# Redesigning a minibinder for a sugar kinase

The target is a sugar kinase.

Target sequence: MNKVVLVTQKTRLQELLYKYNTREQAKFHIEHMGADFSDYIAEDEVYRRAVDAAKQISDKYARLTVIDKDFIPNMLFGKDDVVVALGRDGLVCNTMKYLDGQKLIGVNPDPCRWDGVLLPYEAKQLDEVLPKAFNDNCDVKMVTMAKATTNDGQEMLAVNDFFIGPNSHISARYDITTTNNEGQVVTEYQSSSGIIVSTGIGQTGWYKSIIAQAKASFEVFGYHCDKEYENIRWEDKKLSYVVREPFPSNTTDVSIVFGTIKEGQPFKVLSKMSEKGVIFSDGMESDAIEFNAGIEVNIGIAEARGCLVR

Starting binder: SFEEIAKLAVDKSGKDETIKRLEKVAARFEKGAKELEEKGEKGKPYYHYKALAKQTRKIIEKLKQ

Structure prediction before any mutation:
């Protein structure tokens, strides 16, 4: 029997009502902050209608399970389940990390309010896409995720990027190991504002200017960087990295500033920070893991891939 | 910070050479912003280039004092 797992999230209004117990208390709070409570109500109404439409349509094609995003870590996804994330891009990313080959459909609940690169469908379009997904007659994009593993046994996935560095204004200090263009494994000691390791999805918008910023730090010392930015597609089995604001000392050669990580290539960062070192994924600083002296992280391409329905 | 990096570059290579390099860097950031503007792409990368150019020009001004 076909199965759909519909992943939902609480609206701003729903979160307030959980916190304040009554609608009147929530309204009082929002209006005293200078916000428009009717906008919270309008958002909630549109979202609930989208959920209802998604449920009704899904029931036509499959057995339906509905879960809140907070339950995703506890969910056992069947091999042939079709997963529908009804929310914003962040919900699609968070859901993807828990899948191993299941088709994932991003659904935009409110196109007038939101725009998302991972949200190609509206709820009513599930009528077209669900039968195709169950019959293996849909376009999918196999999305590369990144995986971080530490020498103390911690693991983390990223759909967009990892940040490795300080959680404050101090410089990060570390040894970075990568594979150069000649296939040689090279290591250097660096001081910087941190390292970003990015997937193809994570390279939208910011990456080119972040590379330019990193180059500028070296070029002001007279170092010349001819290495060009390499564009990475969502499905490519490679990652990119950039070192933010690398601090070139008189004793360091800054040859590892940005580059790619191909399948099977080592990319390692060994922390030399006595405190304040962190690793986090996809901007989720609250879930950061500690990255202090003696911790080594290896970043590679995750074996599991996201199967996004287009 | 980039300003701290610029100060160390002055110690290493002298003020005039550092200003010359900073002017090239600023122009590159301004070119990046201009190219995005000509495409009608005034999003986060556009404003990031603008901020970088402004920061660099401010550092140049301080060094010339």
């Amino acid at each position: 029997m076909n199965k759909v797992v519909l992943v939902t999230q609480k609206t701003r209004l729903q979160e307030l009502l959980y916190k304040y117990n009554t609608r009147e208390q929530a309204k009082f709070h929002i209006e005293h902050m200078g916000a428009d409570f009717s906008d919270y109500i309008a958002e909630d109404e549109v979202y609930r209608r989208a959920v209802d439409a998604a449920k009704q349509i899904s029931d036509k094609y499959a057995r339906l399970t509905v879960i809140d995003k907070d339950f995703i870590p506890n969910m056992l996804f069947g091999k042939d389940d079709v997963v529908v994330a009804l929310g914003r891009d962040g919900l699609v990313c968070n859901t993807m990390k828990y899948l191993d080959g299941q088709k994932l459909i991003g659904v935009n609940p409110d196109p007038c309010r939101w725009d998302g690169v991972l949200l190609p469908y509206e709820a009513k379009q599930l009528d077209e896409v669900l039968p195709k997904a169950f019959n293996d007659n849909c376009d999918v994009k196999m999305v590369t995720m990144a995986k971080a593993t530490t020498n103390d046994g911690q693991e983390m996935l990223a759909v967009n990027d990892f940040f490795i560095g300080p959680n404050s204004h101090i410089s990060a200090r570390y040894d970075i190991t990568t594979t150069n263009n000649e296939g040689q494994v090279v290591t250097e000691y660096q001081s910087s504002s941190g390292i970003i390791v990015s997937t193809g999805i994570g390279q939208t918008g910011w990456y080119k200017s972040i590379i330019a910023q990193a180059k500028a730090s070296f070029e002001v010392f007279g170092y010349h960087c001819d290495k060009e930015y390499e564009n990475i597609r969502w499905e490519d089995k490679k990652l990119s990295y950039v070192v933010r604001e690398p601090f070139p000392s008189n004793t360091t050669d800054v040859s590892i500033v940005f580059g790619t990580i191909k399948e099977g290539q080592p990319f390692k960062v060994l922390s030399k920070m006595s405190e304040k070192g962190v690793i986090f994924s996809d901007g989720m600083e609250s879930d950061a893991i500690e990255f202090n002296a003696g911790i080594e992280v290896n970043i590679g391409i995750a074996e599991a891939r996201g199967c996004l329905v287009r | 910070s980039f300003e701290e990096i610029a100060k160390l570059a002055v110690d290493k290579s002298g003020k005039d050479e550092t200003i010359k390099r900073l002017e090239k860097v600023a122009a590159r950031f301004e070119k990046g912003a201009k190219e995005l503007e000509e495409k009608g792409e005034k999003g986060k990368p556009y404003y990031h280039y603008k901020a970088l150019a402004k920061q660099t020009r401010k550092i140049i001004e301080k060094l010339k004092q």

All structures and binding outcomes here are computer predictions, not measurements.

## 1. F29Y/L52T

Binder F29 rests against target A212, Q213 and A216, and binder L52 against target Q213. What does F29Y/L52T do?

Prediction: The variant binds far more weakly in the model, with no reliable placement, so the starting design remains the running best. Adding a hydroxyl and shortening the leucine may spoil nonpolar packing, though the two effects cannot be separated.

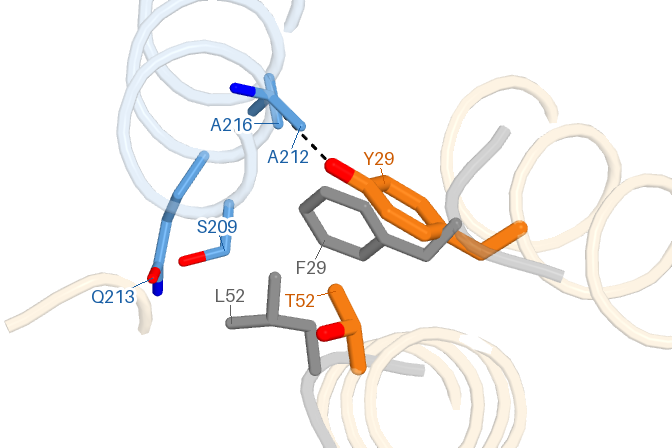
F29Y/L52T beside target S209, A212, Q213 and A216, with old side chains gray, new ones orange and target residues blue. Here and below, any dashes link polar atoms that lie close in one sampled model; the description keeps to bonds found in a majority of the models.

## 2. A9L

In the binder's first helix, A9 sits against target V220 and F221. How does A9L fare?

Prediction: It is computed to be highly unfavorable and is dropped. The bound arrangement becomes uncertain, suggesting that alanine fits a space too tight for leucine, however well leucine matches the hydrophobic surroundings.

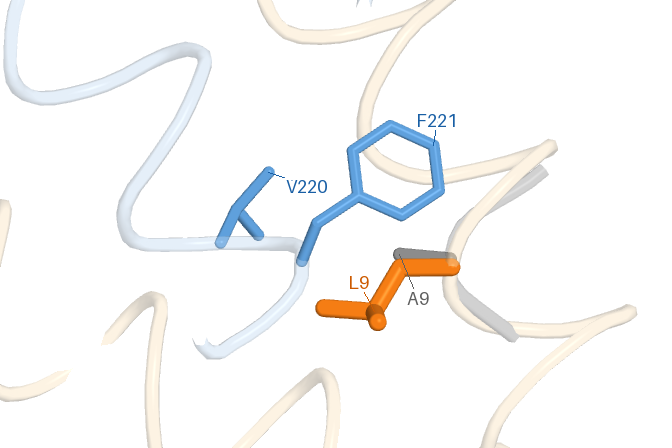
A9L overlaid on the earlier pose, with target V220 and F221.

## 3. T18F/V25R

In the binder's second helix, T18 grazes target V220 and V25 meets target A216. What follows from T18F/V25R?

Prediction: The pair is expected to reduce affinity sharply and is discarded. No dependable complex emerges. Either larger side chain could crowd the target helix, and arginine also brings charge to a nonpolar contact.

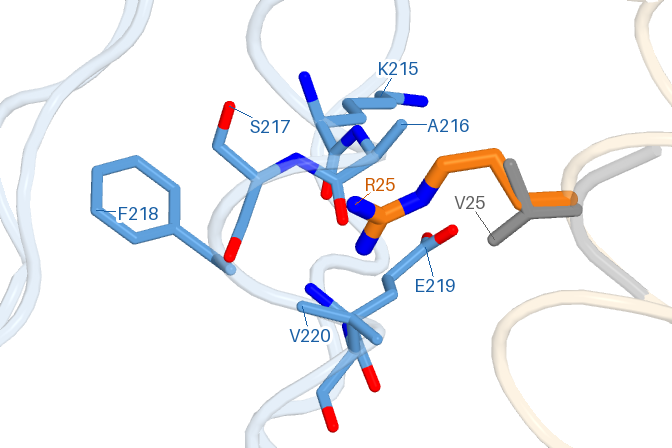
V25R overlaid on the earlier pose, with target K215 through V220.

## 4. R21V/L52G

Binder R21 lies along target V220, F221 and G222, hydrogen bonding to the V220 and F221 backbone, while binder L52 touches target Q213. What is the effect of R21V/L52G?

Prediction: This is a much poorer predicted binder, and the running best stands. Its docking is unresolved. Valine cannot reproduce arginine's hydrogen bonds, while glycine removes packing and tends to weaken helices; either might explain the loss.

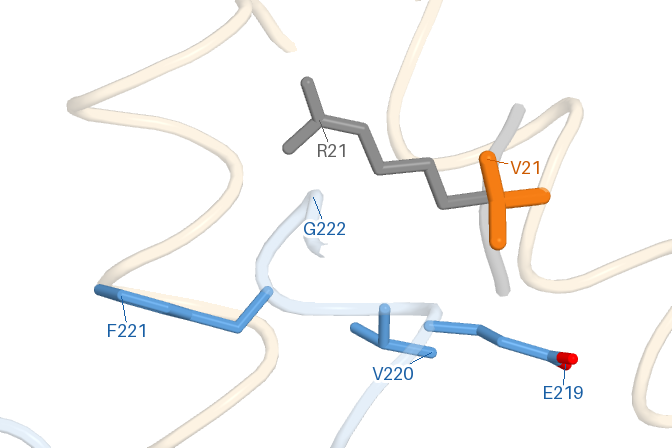
R21V with target E219, V220, F221 and G222.

## 5. A9I/R21Q/Y49F

Binder A9 and R21 both contact target V220 and F221, and binder Y49 leans on target S209. How does A9I/R21Q/Y49F compare?

Prediction: The combination is predicted to be severely damaging and is not kept. The model cannot place it with confidence. Bulk at position 9 is a suspect, given A9L, but losing arginine's reach or tyrosine's hydroxyl may contribute.

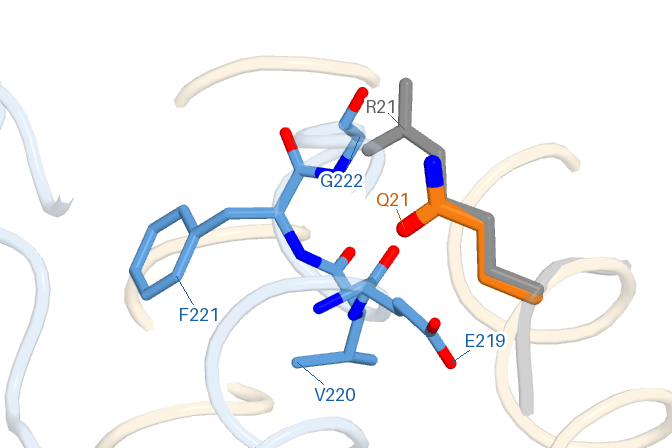
R21Q overlaid on the earlier pose, with target E219 through G222.

## 6. I5V/A9V/Y49L

Binder I5 touches target F221, binder A9 meets target V220 and F221, and binder Y49 meets target S209. What happens with I5V/A9V/Y49L?

Prediction: The variant is predicted to bind far more weakly and is set aside. Its position on the target is unclear. All the replacements are hydrophobic, which suggests that shape matters too, although no single mutation can be blamed.

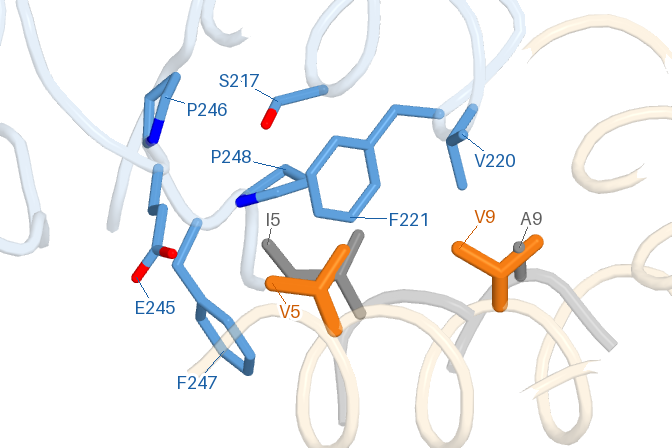
I5V/A9V with target S217, V220, F221 and F247.

## 7. F2L/A9K

Binder F2 covers target A216 and S217, along the helix from where binder A9 meets target V220 and F221. What does F2L/A9K bring?

Prediction: It is computed to be strongly unfavorable, leaving the running best unchanged. No trustworthy contacts can be read. Lysine plausibly forces length and charge into a snug nonpolar site, and the part played by F2L is unknown.

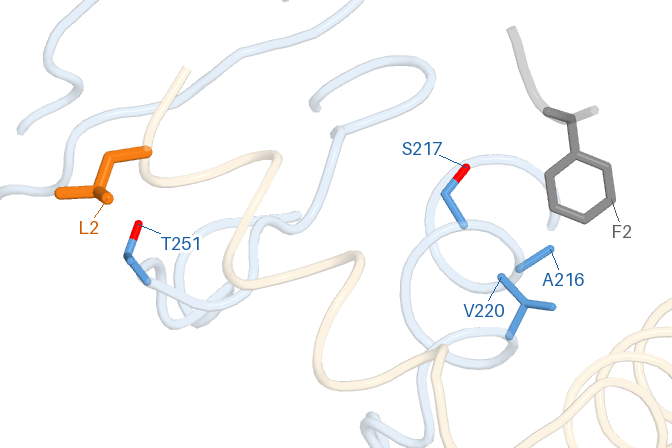
F2L overlaid on the earlier pose, with target A216, S217, V220 and T251.

## 8. A9F/L52E

Binder A9 faces target V220 and F221, and binder L52 lies against target Q213. How does A9F/L52E perform?

Prediction: A far poorer predicted binder results, so the starting design stays. The complex is poorly defined. Phenylalanine probably overfills position 9, as every larger residue tried there may have done, though glutamate's charge could also be costly.

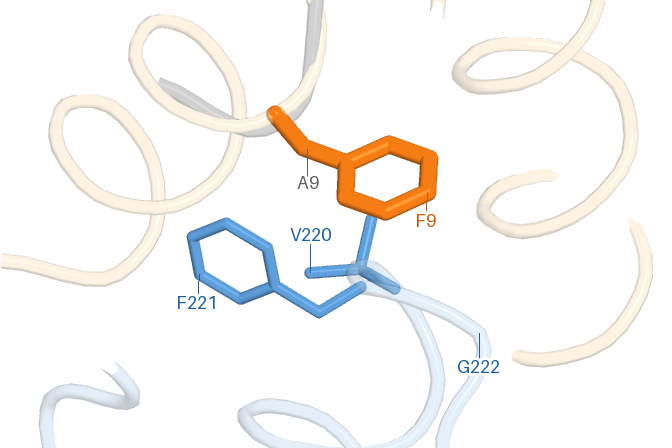
A9F overlaid on the earlier pose, with target V220, F221 and G222.

## 9. G40I

G40, in the loop between the binder's second and third helices, has no consistent target contact. What does G40I do?

Prediction: The mutation is expected to enhance affinity, and this variant becomes the running best. I40 nestles against target C112, R113 and D115, and its backbone hydrogen bonds to D115. Binder E41 gains a salt bridge to target R88, though it also approaches the like-charged D115. The likely benefit is that the binder loop now engages target loops, extending the interface.

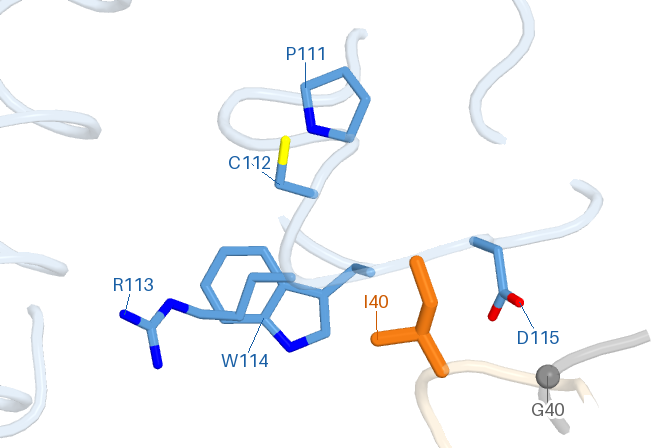
G40I with target P111 through D115, the old binder overlaid on the new pose.

## 10. A6R

Binder A6, in the first helix, only brushes target V220. What follows from A6R?

Prediction: It is predicted to be very damaging, and the G40I design remains the running best. No convincing docking is found. Alanine's faint contact does not explain so large a loss; perhaps there is no room here for a long, charged side chain.

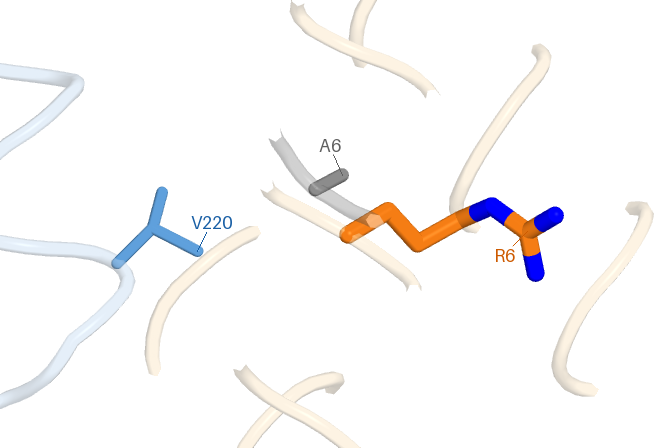
A6R beside target V220.

## 11. F2M/G32E/T56I

Binder F2 now contacts target A216 and V220, while binder G32 and T56 make no lasting contact. How does F2M/G32E/T56I fare?

Prediction: The set is computed to be favorable and joins G40I in the running best. M2 keeps phenylalanine's partners, E32 skims target K208, and I56 stays off the interface. Elsewhere, binder I5, K44 and P45 gain contacts with target V220, F280 and W206, respectively. Binder F29 loses target Q213, and binder I40 loses target C112 and R113. A flexible methionine, or a helix steadied by replacing glycine, may let the binder settle differently, but the credit cannot be assigned.

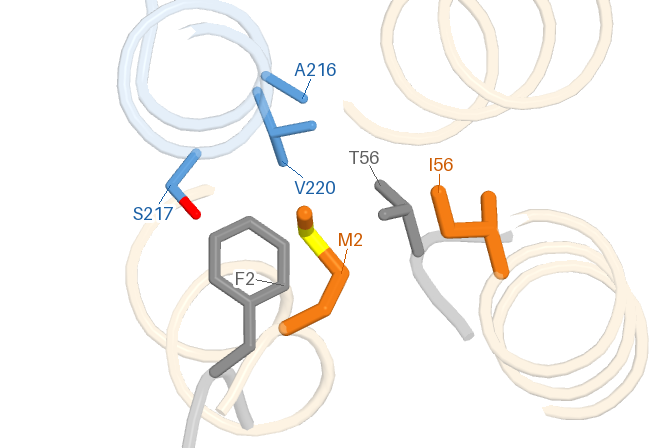
F2M/T56I with target A216, S217 and V220.

## 12. A9I/R21Q/E32Q

Binder A9 meets target V220 and F221. Binder R21 hydrogen bonds to the target's V220 backbone and touches G222, and binder E32 grazes target K208. What is the effect of A9I/R21Q/E32Q?

Prediction: These mutations are expected to reduce affinity greatly and are not carried forward. The binding geometry is uncertain. Variant 5 shared A9I/R21Q and fared similarly, which points to disruption around target V220 without isolating either mutation.

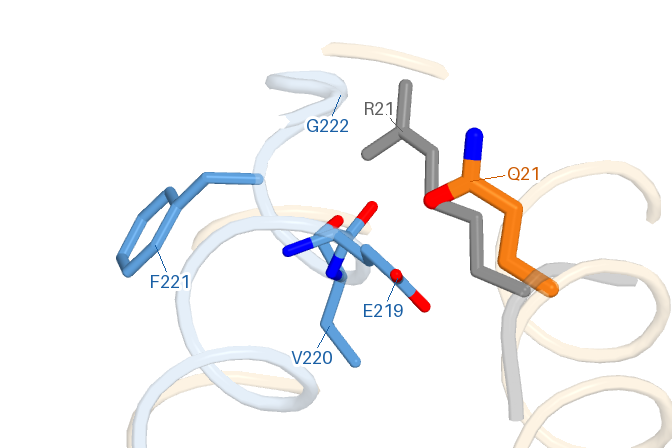
R21Q with target E219, V220, F221 and G222.

## 13. V25N/Y49N

Binder V25 sits on target A216, and binder Y49 on target S209. What happens with V25N/Y49N?

Prediction: The variant is predicted to bind much more weakly, so the running best holds. The model offers no reliable complex. Small, polar asparagine probably substitutes poorly for valine's nonpolar surface, tyrosine's broad ring, or both.

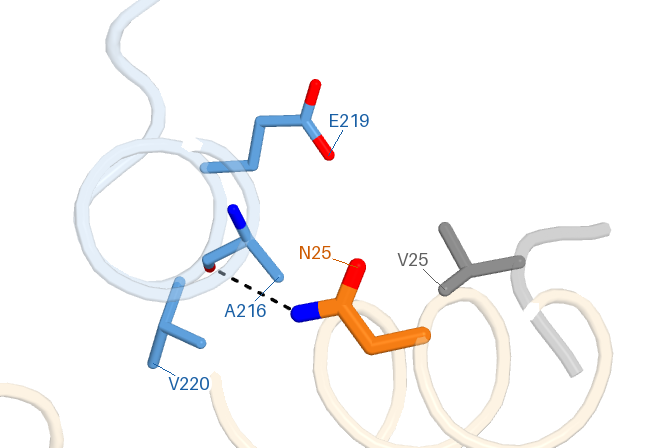
V25N with target A216, E219 and V220.

## 14. S13D/K50L

Neither S13 in the binder's first helix nor K50 in its third touches the target consistently. How does S13D/K50L compare?

Prediction: The pair is predicted to be advantageous and enters the running best. D13 lightly brushes target F221 and G222, while L50 makes no steady contact. These contacts do not explain the gain, which may be indirect.

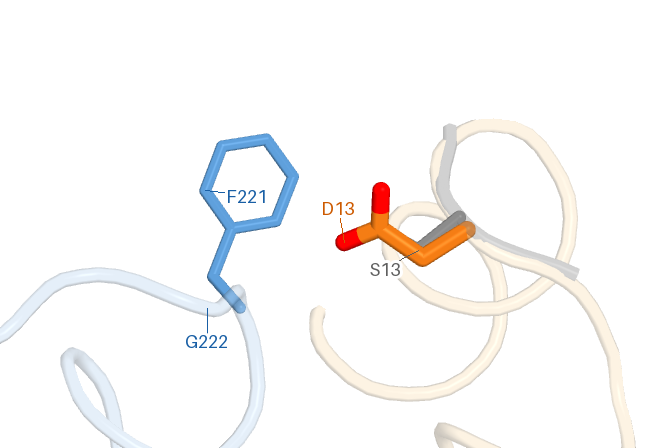
S13D with target F221 and G222.

## The resulting design

The overall best carries F2M/S13D/G32E/G40I/K50L/T56I and is a far better predicted binder than the starting design.

Final binder: SMEEIAKLAVDKDGKDETIKRLEKVAARFEKEAKELEEKIEKGKPYYHYLALAKQIRKIIEKLKQ

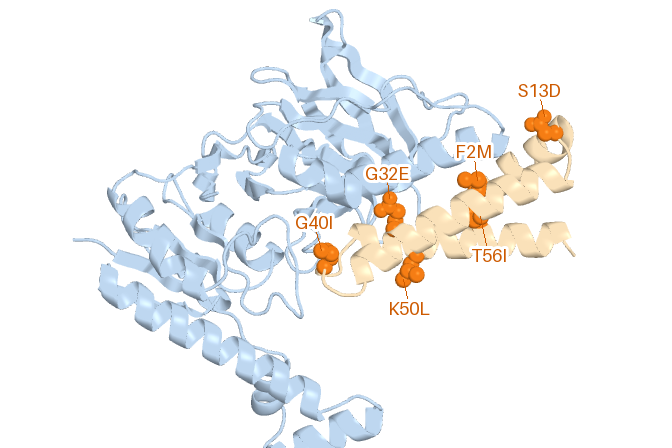
The whole final complex, with the target pale blue, the binder pale orange and side chains that differ from the start as orange spheres.

## What this target wants

The predictions favor closely fitted nonpolar side chains along the target helix from A212 to F221. Binder M2, I5, L8, A9, L22, V25, F29 and L52 supply them, with a small alanine preferred at position 9. Long, basic residues border this patch: binder K12 and R21 hydrogen bond to the target backbone at F221 and V220, and binder R28 pairs with target E219.

On the binder's third helix, H48 hydrogen bonds to target S209 and Q213, the Y49 ring meets target S209, P45 rests on target G205 and W206, and K44 forms a salt bridge with target E285. Many of these modelled contacts were never tested by mutation.

In the binder loop, the predictions favor isoleucine over glycine at position 40, the only gain traced to a single mutation. In the final model, binder K39, I40 and E41 engage the target loops around R88 and D115, partly through backbone hydrogen bonds.

The predictions most clearly disfavor leucine at binder position 9 and arginine at position 6, and every other variant enlarging A9 also fared badly. Replacing binder R21, V25, F29, Y49 or L52 looks risky as well, although that evidence comes only from combined mutations.